The binder, an antibody Fv, covers a patch of short helices and adjoining loops on a methylated-DNA-protein-cysteine methyltransferase-like protein from Pseudomonas. The structures here are models, and every effect on binding is computed from them rather than measured. Residues are numbered sequentially along each chain; binder residues are marked VH or VL, and unmarked ones belong to the target.

Target: MPTRQPDYSPPLADGDPQARRDALYLALAQVPPGKVVTYGELAAMAGLGRAARWVGRTLGQLPDGTALPWHRVVAAGGRLSMAADSPSGVEQRARLRVEGVLSHNGRVDIRRHGWRPLEHEA

Starting design: VH: QVQLVQSGAEVKKPGASVKVSCRASGYTFDDSVVSWVRQAPGQGLEWMGWIFLDVDFADYSQKLQGRVTMTTDTSTNTVYMELRTLQSDDTAVYYCARDVRTEPPADGGYTMAVWGQGTTVTVSS VL: DVVMTQSPLSLPVTLGQPASISCRSSQSLLTSIGKTLLNWFQQGPGQSPRRLIYKASNRASGVPDRFSGSGSGTDFTLKISRVEAEDVGVYYCMQNAKIPFTFGGGTKVEIK

Structure prediction before any mutation:
């Protein structure tokens, strides 16, 4: 019977810092418009293991003018962790809205908008 | 080079409206955030609001909510700020200021990197 | 709104001497990832503001290294190590941590 969990150890959980950043950026770049991922889901997709805090800190260090869709990353349960009265919180909400992802009480509907690229085995 | 060029000076009567333009000569117009800031004579700087050009979304200071509208015209790389129901204390130099979108998720951008030359608006009876 | 308080209001300086301008915010400007969202601008006579410093201590492109910014939390300082004639004008701090963005009242630097 196939398992519902990935059948691998996280390959970059304790790896080279640059390889970890590159893996994160590649994973983030794949999140399509109208979809969101949590910090923890993004870490798992990038092969980093349990690294949600590290992901959040690393996304805060993205280069100016980045095309990476950081606005599509949310906290557990769809929570928008950036305050509605913060500049990035305003930008995130505006960009999600254009993509059809509305928030309510600081949360997006992760059941509707959650992205799961490896939902089925090949 | 990135440059912001604003429309010329305006003289208005109380109760009128003014619409100030800010044209960008930049190549990546649609990834910019433009703020509007005003400066009354001999006074400091007051942020009025901002517009995210690629999503045509504007947000305004609560003090000016209901009186200000910001819009874009992507065909001419121009942002507009319209202030309605002018009073004498709206006399000021109005600046547009541009920034490129920067990092998330902790707020690090929106630093008003490039400023227009300013547009003097005088409201007098 | 975050209140920004600058001192002094007027700062007469002698060419070649150091200058120091203080800015205090009514709330911490430090983010959870350690960024401090405080900026400094210079406005020369009859000119638009020009960005000098962003994120408390980063010099904008083209700004001489005699300008430095420091501080975190609620207390911030702009220093000019050796004042030159082109440094005259009004200096403003600005916070970009909370909407609305707010400026300090300004510090006029002039050569005595």

At the start, CDR-H2 lies along the helical stretch from P87 to V98, where VH D54 pairs with R95. CDR-H3 reaches from L59 and the D64 loop across W70 to S88 and E91. CDR-L1 meets G60, and CDR-L3 meets D85 and P87.

The first design, VH E103->G in CDR-H3, is a better predicted binder than the start. The glutamate sits close to the like charge of D64, whereas glycine only grazes L62, W70 and S88. Relief of that repulsion is the likely cause, though added loop flexibility may help. The mutation is carried forward.

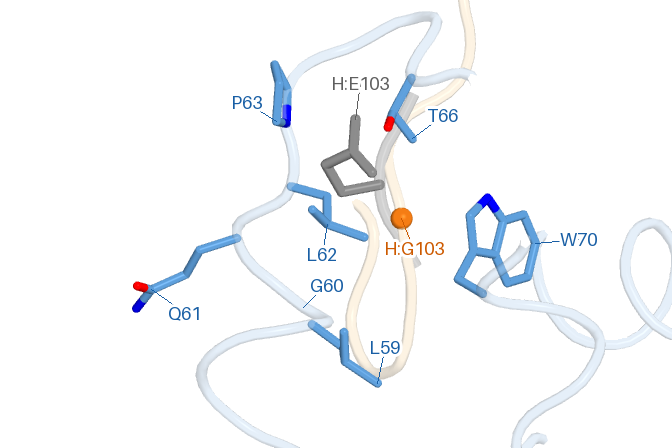
VH E103->G near L62, P63 and W70, with the old side chain in gray, the new one in orange and target residues in blue. In every panel, a dashed line is a polar contact in that particular model; the discussion ignores those that don't recur across predictions.

With VH A106->R, computed binding is about level with the best design so far. Neither residue makes a lasting contact, so the new charge has no apparent partner, and neighboring VH D107 stops resting against S88. Alanine stays.

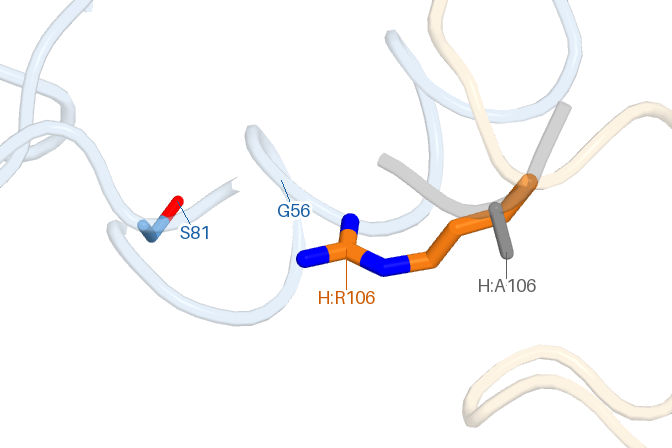
VH A106->R with G56 and S81.

Combining VH F52->L, V100->A and P105->G gives a predicted gain. Leucine keeps the phenylalanine's contact with E91, while alanine draws back from D64 and G65. Glycine gives up the proline's contact with M82 but hydrogen-bonds to S88 through its backbone. VL I99 also reaches P87, and VH D107 loses its packing with S88. A less bulky, more flexible CDR-H3 may settle better, but no one mutation can be credited. All three are kept.

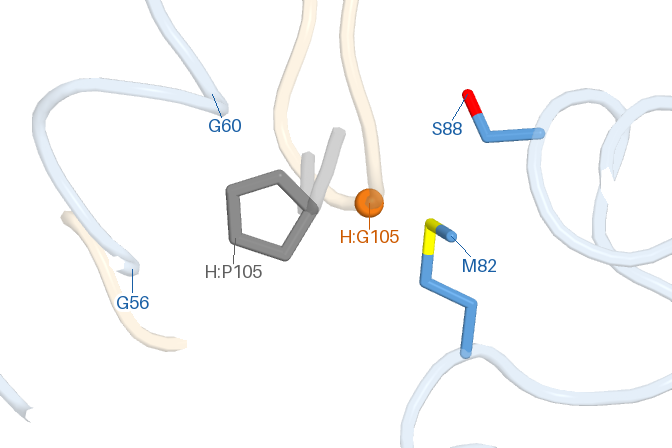
VH P105->G with G60, M82 and S88.

VH Y110->F scores below the best design so far. The tyrosine lies against P87 and S88 and hydrogen-bonds to E91; phenylalanine retains only P87. VL I99 picks up V90, yet this apparently does not repay the missing hydroxyl, which suits an acidic partner. Tyrosine is retained.

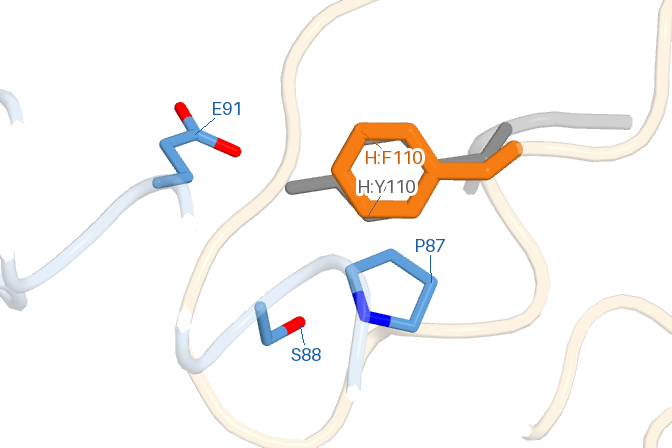
VH Y110->F with P87, S88 and E91.

Computed binding goes down when VH A100->R, VH G103->L and VL K35->Y are made together. The arginine finds no partner, and the leucine keeps the backbone hydrogen bond that VH G103 now makes to S88. The tyrosine only brushes G60 and Q61, where lysine hydrogen-bonds to the G60 backbone. That lost bond is a plausible cost, although added bulk in CDR-H3 could also matter. The set is dropped.

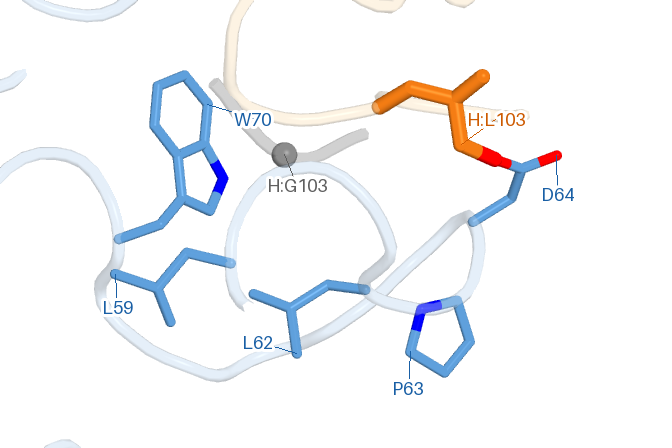
VH G103->L with L59, L62, D64 and W70.

The design with VH V55->Q, VH R101->K and VL A97->L is a poorer predicted binder and is set aside. Glutamine touches R95 and V98 as valine does, and VL position 97 stays at the fringe of D85 to P87. Lysine keeps the backbone hydrogen bond to G65 and remains near the like charge of R95, but rests on E91 instead. These modest changes do not clearly explain the loss.

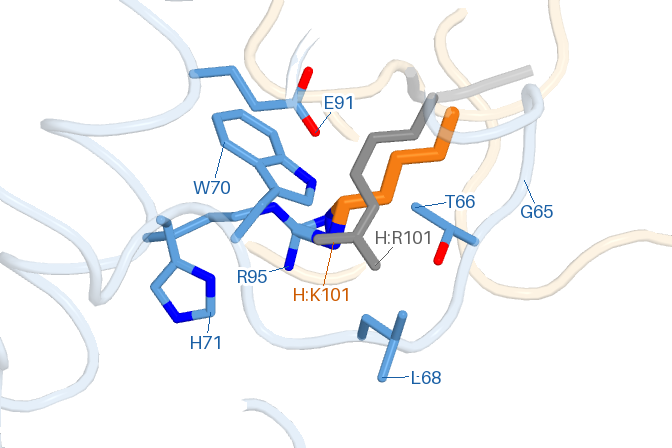
VH R101->K with G65, W70, E91 and R95.

Making VH R101->K with VH Y110->K and VL K35->N brings a predicted loss. VH K101 reproduces the arginine's contacts. VH K110 forms a salt bridge with E91 and still touches P87, but leaves S88. The short asparagine does not reach G60, and VL I99 trades side-chain contact with D85 for V90. The lost S88 and G60 contacts may both contribute. None of these mutations is kept.

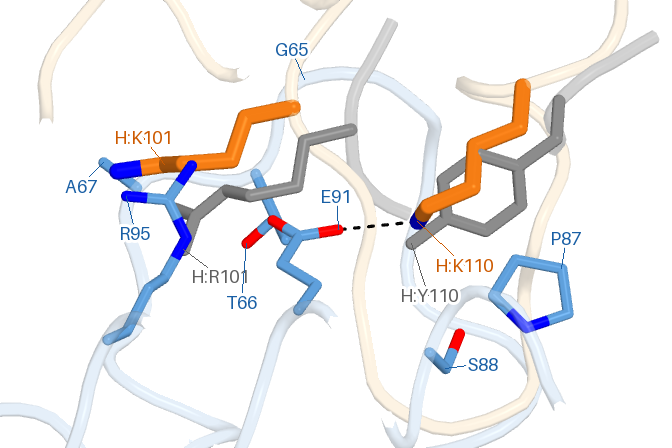
VH R101->K and Y110->K with G65, P87, S88, E91 and R95.

In CDR-L3, VL N96->R, K98->L and I99->H together score far below the best design so far. Position 96 remains marginal to P87. Leucine touches D85 and S86 but cannot replace the lysine's salt bridge with D85. Histidine keeps the backbone bond to D85 while shifting from D85 and P87 to P87 and V90, and VH D59 also meets V90. Placing a hydrophobic group where the acid had a charge partner is the likeliest cost, though it is not isolated. The set is discarded.

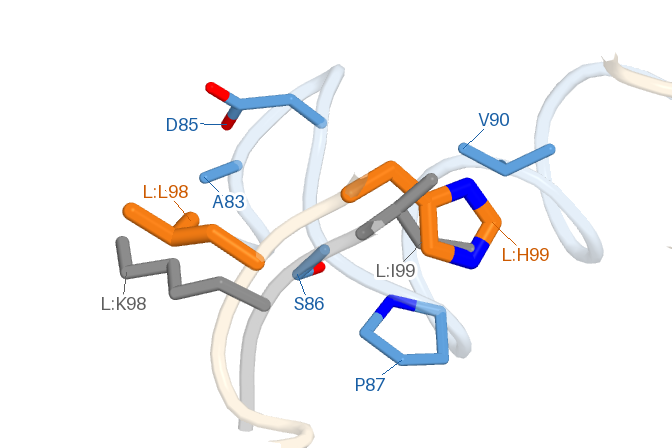
VL K98->L and I99->H with D85, S86, P87 and V90.

VH L52->Y lowers computed binding, so leucine stays. Both side chains lie against E91, and the contacts do not explain the difference. A compact side chain may simply fit better against this helix, which would agree with the earlier gain that included VH F52->L.

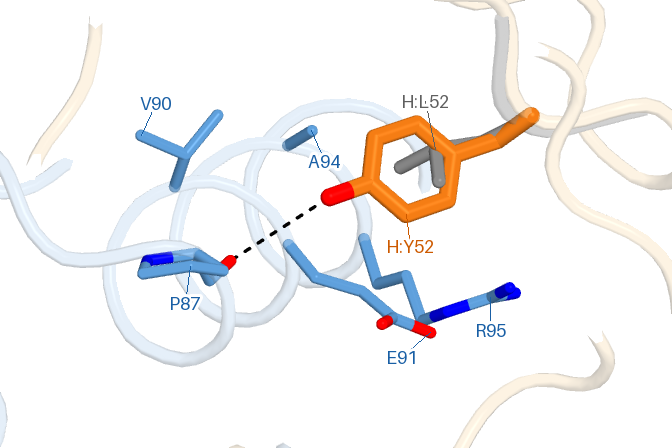
VH L52->Y with V90, E91, A94 and R95.

VH G105->F leaves predicted binding essentially unchanged. The ring reaches M82, as the original proline did, and the backbone bond to S88 survives. There seems to be room for bulk here but little reward for it, and glycine remains.

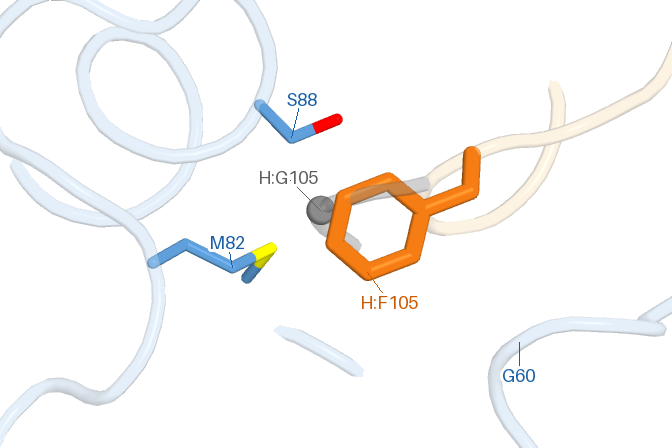
VH G105->F with G60, M82 and S88, the old binder overlaid on the new pose.

The combination of VH D31->T, VL N58->T and VL A97->F scores above the best design so far, and all three are carried forward. The aspartate only skims G65, neither threonine holds a target contact, and phenylalanine is as marginal to D85, S86 and P87 as alanine. Direct contacts do not account for the gain. Removing an acid near the D64 loop or changing how the binder's loops are supported could contribute.

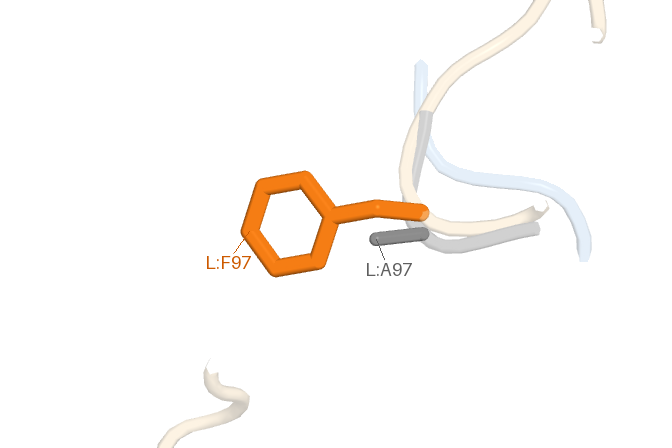
VL A97->F, with no target residue close enough to be drawn.

VH R101->S, A106->Y and Y110->V make a poorer predicted binder and are not adopted. Serine keeps the backbone bond to G65 but loses the arginine's contact with R95 and the salt bridge it makes to E91 in the best design so far. Valine loses all of the tyrosine's contacts, and the VH G105 bond to S88 and the VL I99 contact with P87 also go. VH Y106 gains S86 and S88, including a hydrogen bond to S86, and VH T102 reaches P87 and E91. These additions seem insufficient once E91 loses its side-chain partners at VH 101 and 110.

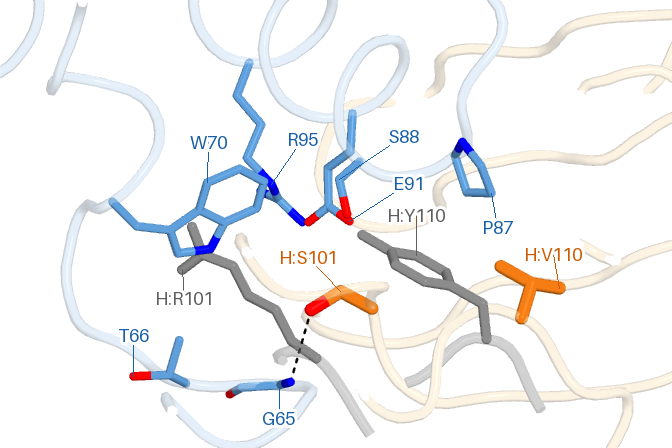
VH R101->S and Y110->V with G65, P87, S88, E91 and R95.

With VH R101->Q, P104->V and T111->L, computed binding falls sharply. The pose shifts: glutamine holds none of the arginine's contacts, and valine leaves the proline's hydrophobic site at L59, W70 and M82 for P87 and E91. Position 111 stays off the target. Even the unchanged VH Y110 loses P87, S88 and E91, while VH A106 moves onto W70. This suggests that CDR-H3 has slipped out of place, though the responsible mutation is unclear. All three are dropped.

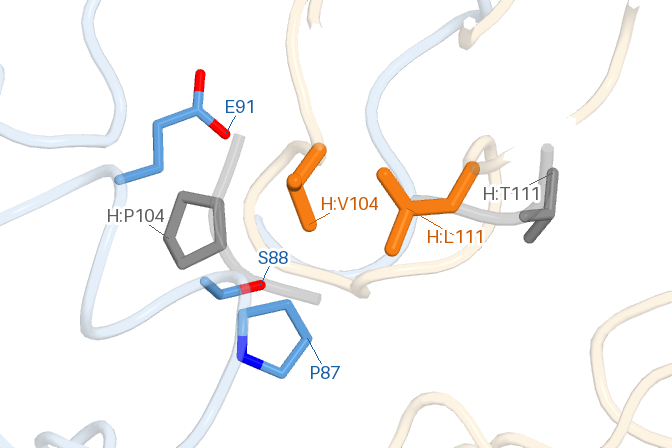
VH P104->V and T111->L with P87, S88 and E91, the old binder overlaid on the new pose.

VL I99->L scores about the same as the best design so far. Leucine preserves the backbone bond to D85 and the contact with P87, and adds V90. Either aliphatic side chain seems to suit this nonpolar spot, and isoleucine stays.

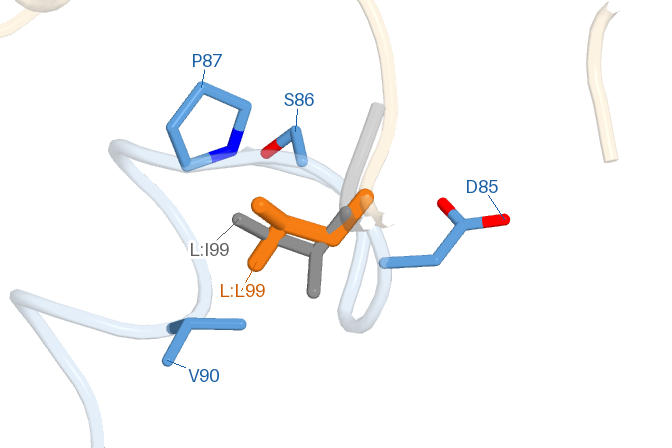
VL I99->L with D85, P87 and V90.

VH Y110->R produces a predicted loss and is not kept. Arginine forms a salt bridge with E91 and touches P87 but leaves S88; VH W50 also loses P87, while VL I33 gains G60. Phenylalanine offers a ring without a polar tip, and arginine a polar tip without an aromatic ring, so the site appears to want both.

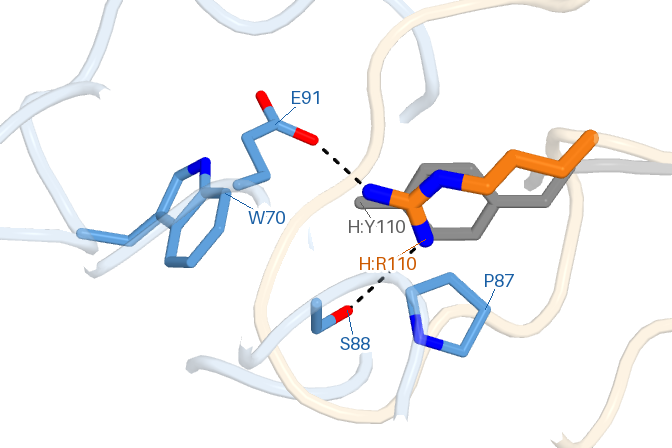
VH Y110->R with W70, P87, S88 and E91.

Together, VH V55->I, D99->L and A106->R make little difference to computed binding. Isoleucine extends the valine's R95 contact to A94 and V98, and VH position 99 stays clear of the target. This time the arginine lies against G60 and hydrogen-bonds to its backbone, and VH D107 bonds to S88. The extra contacts bring no net benefit, so the set is left out.

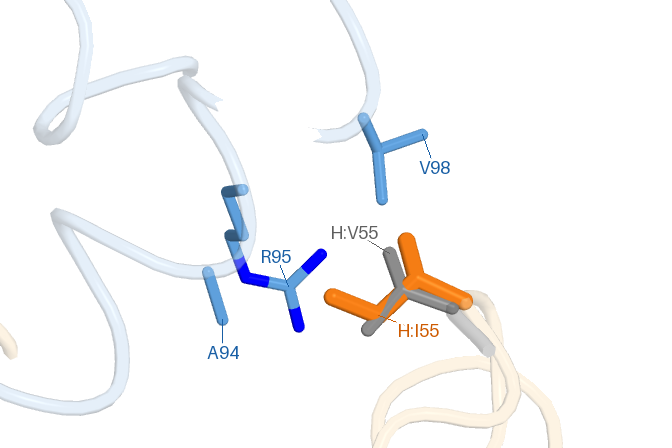
VH V55->I with A94, R95 and V98.

VH F57->M, VH P104->H and VL F97->D yield a comparable predicted binder. Methionine trades V90 and A94 for V98, VH V55 moves from R95 to V98, and VH D59 meets V90. Histidine keeps L59, W70 and M82 and adds a hydrogen bond to Y39, so proline does not seem essential for filling this site. VL position 97 remains peripheral. Gains and losses may cancel, and the set is not taken up.

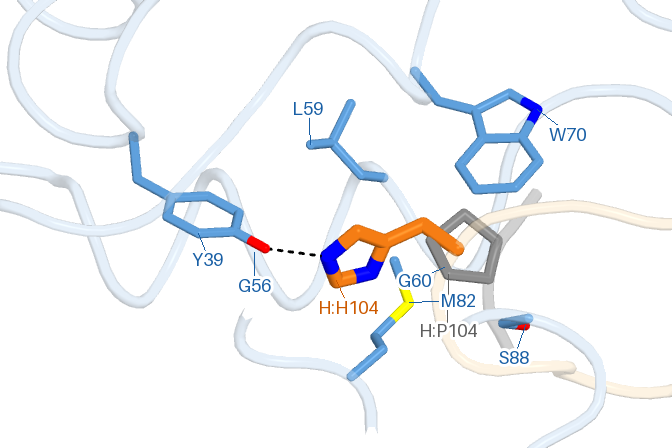
VH P104->H with Y39, L59, W70 and M82.

The best design overall carries VH D31->T, F52->L, V100->A, E103->G and P105->G, with VL N58->T and A97->F. It is a far better predicted binder than the start, and its interface is modeled with confidence.

Final design: VH: QVQLVQSGAEVKKPGASVKVSCRASGYTFDTSVVSWVRQAPGQGLEWMGWILLDVDFADYSQKLQGRVTMTTDTSTNTVYMELRTLQSDDTAVYYCARDARTGPGADGGYTMAVWGQGTTVTVSS VL: DVVMTQSPLSLPVTLGQPASISCRSSQSLLTSIGKTLLNWFQQGPGQSPRRLIYKASTRASGVPDRFSGSGSGTDFTLKISRVEAEDVGVYYCMQNFKIPFTFGGGTKVEIK

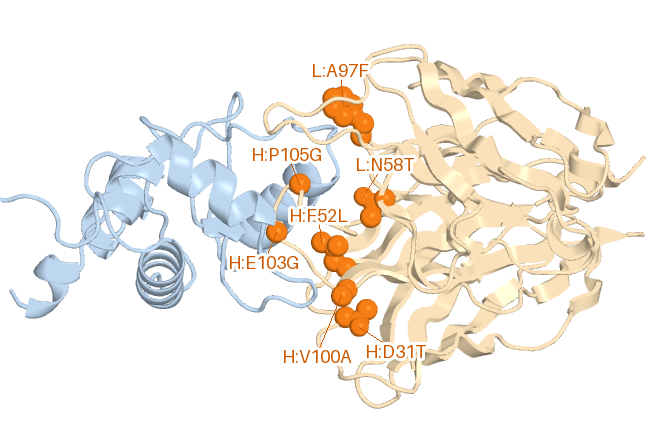
The final complex, with the target in pale blue, the binder in pale orange and side chains that differ from the start as orange spheres.

The predictions favor a binder that covers P87 and S88 and gives E91 polar partners. The clearest preference is tyrosine at VH 110, whose ring and hydroxyl serve both needs. They also favor arginine at VH 101 for E91, lysine at VL 98 for D85 and lysine at VL 35 for the G60 backbone, although these were only changed alongside other mutations.

Around that core, the models favor a ring such as proline at VH 104 against L59, W70 and M82, isoleucine or leucine at VL 99, and leucine over tyrosine at VH 52. VH W50 and VL F101 on P87, and VH D54 paired with R95, are part of the final interface but were never varied. The predictions argue against an acid at VH 103 beside D64, a hydrophobic replacement for the charge partner of D85, and swapping the VH 110 tyrosine for a basic residue. Extra bulk at VH 105 or 106 shows no predicted benefit, even when it adds contacts.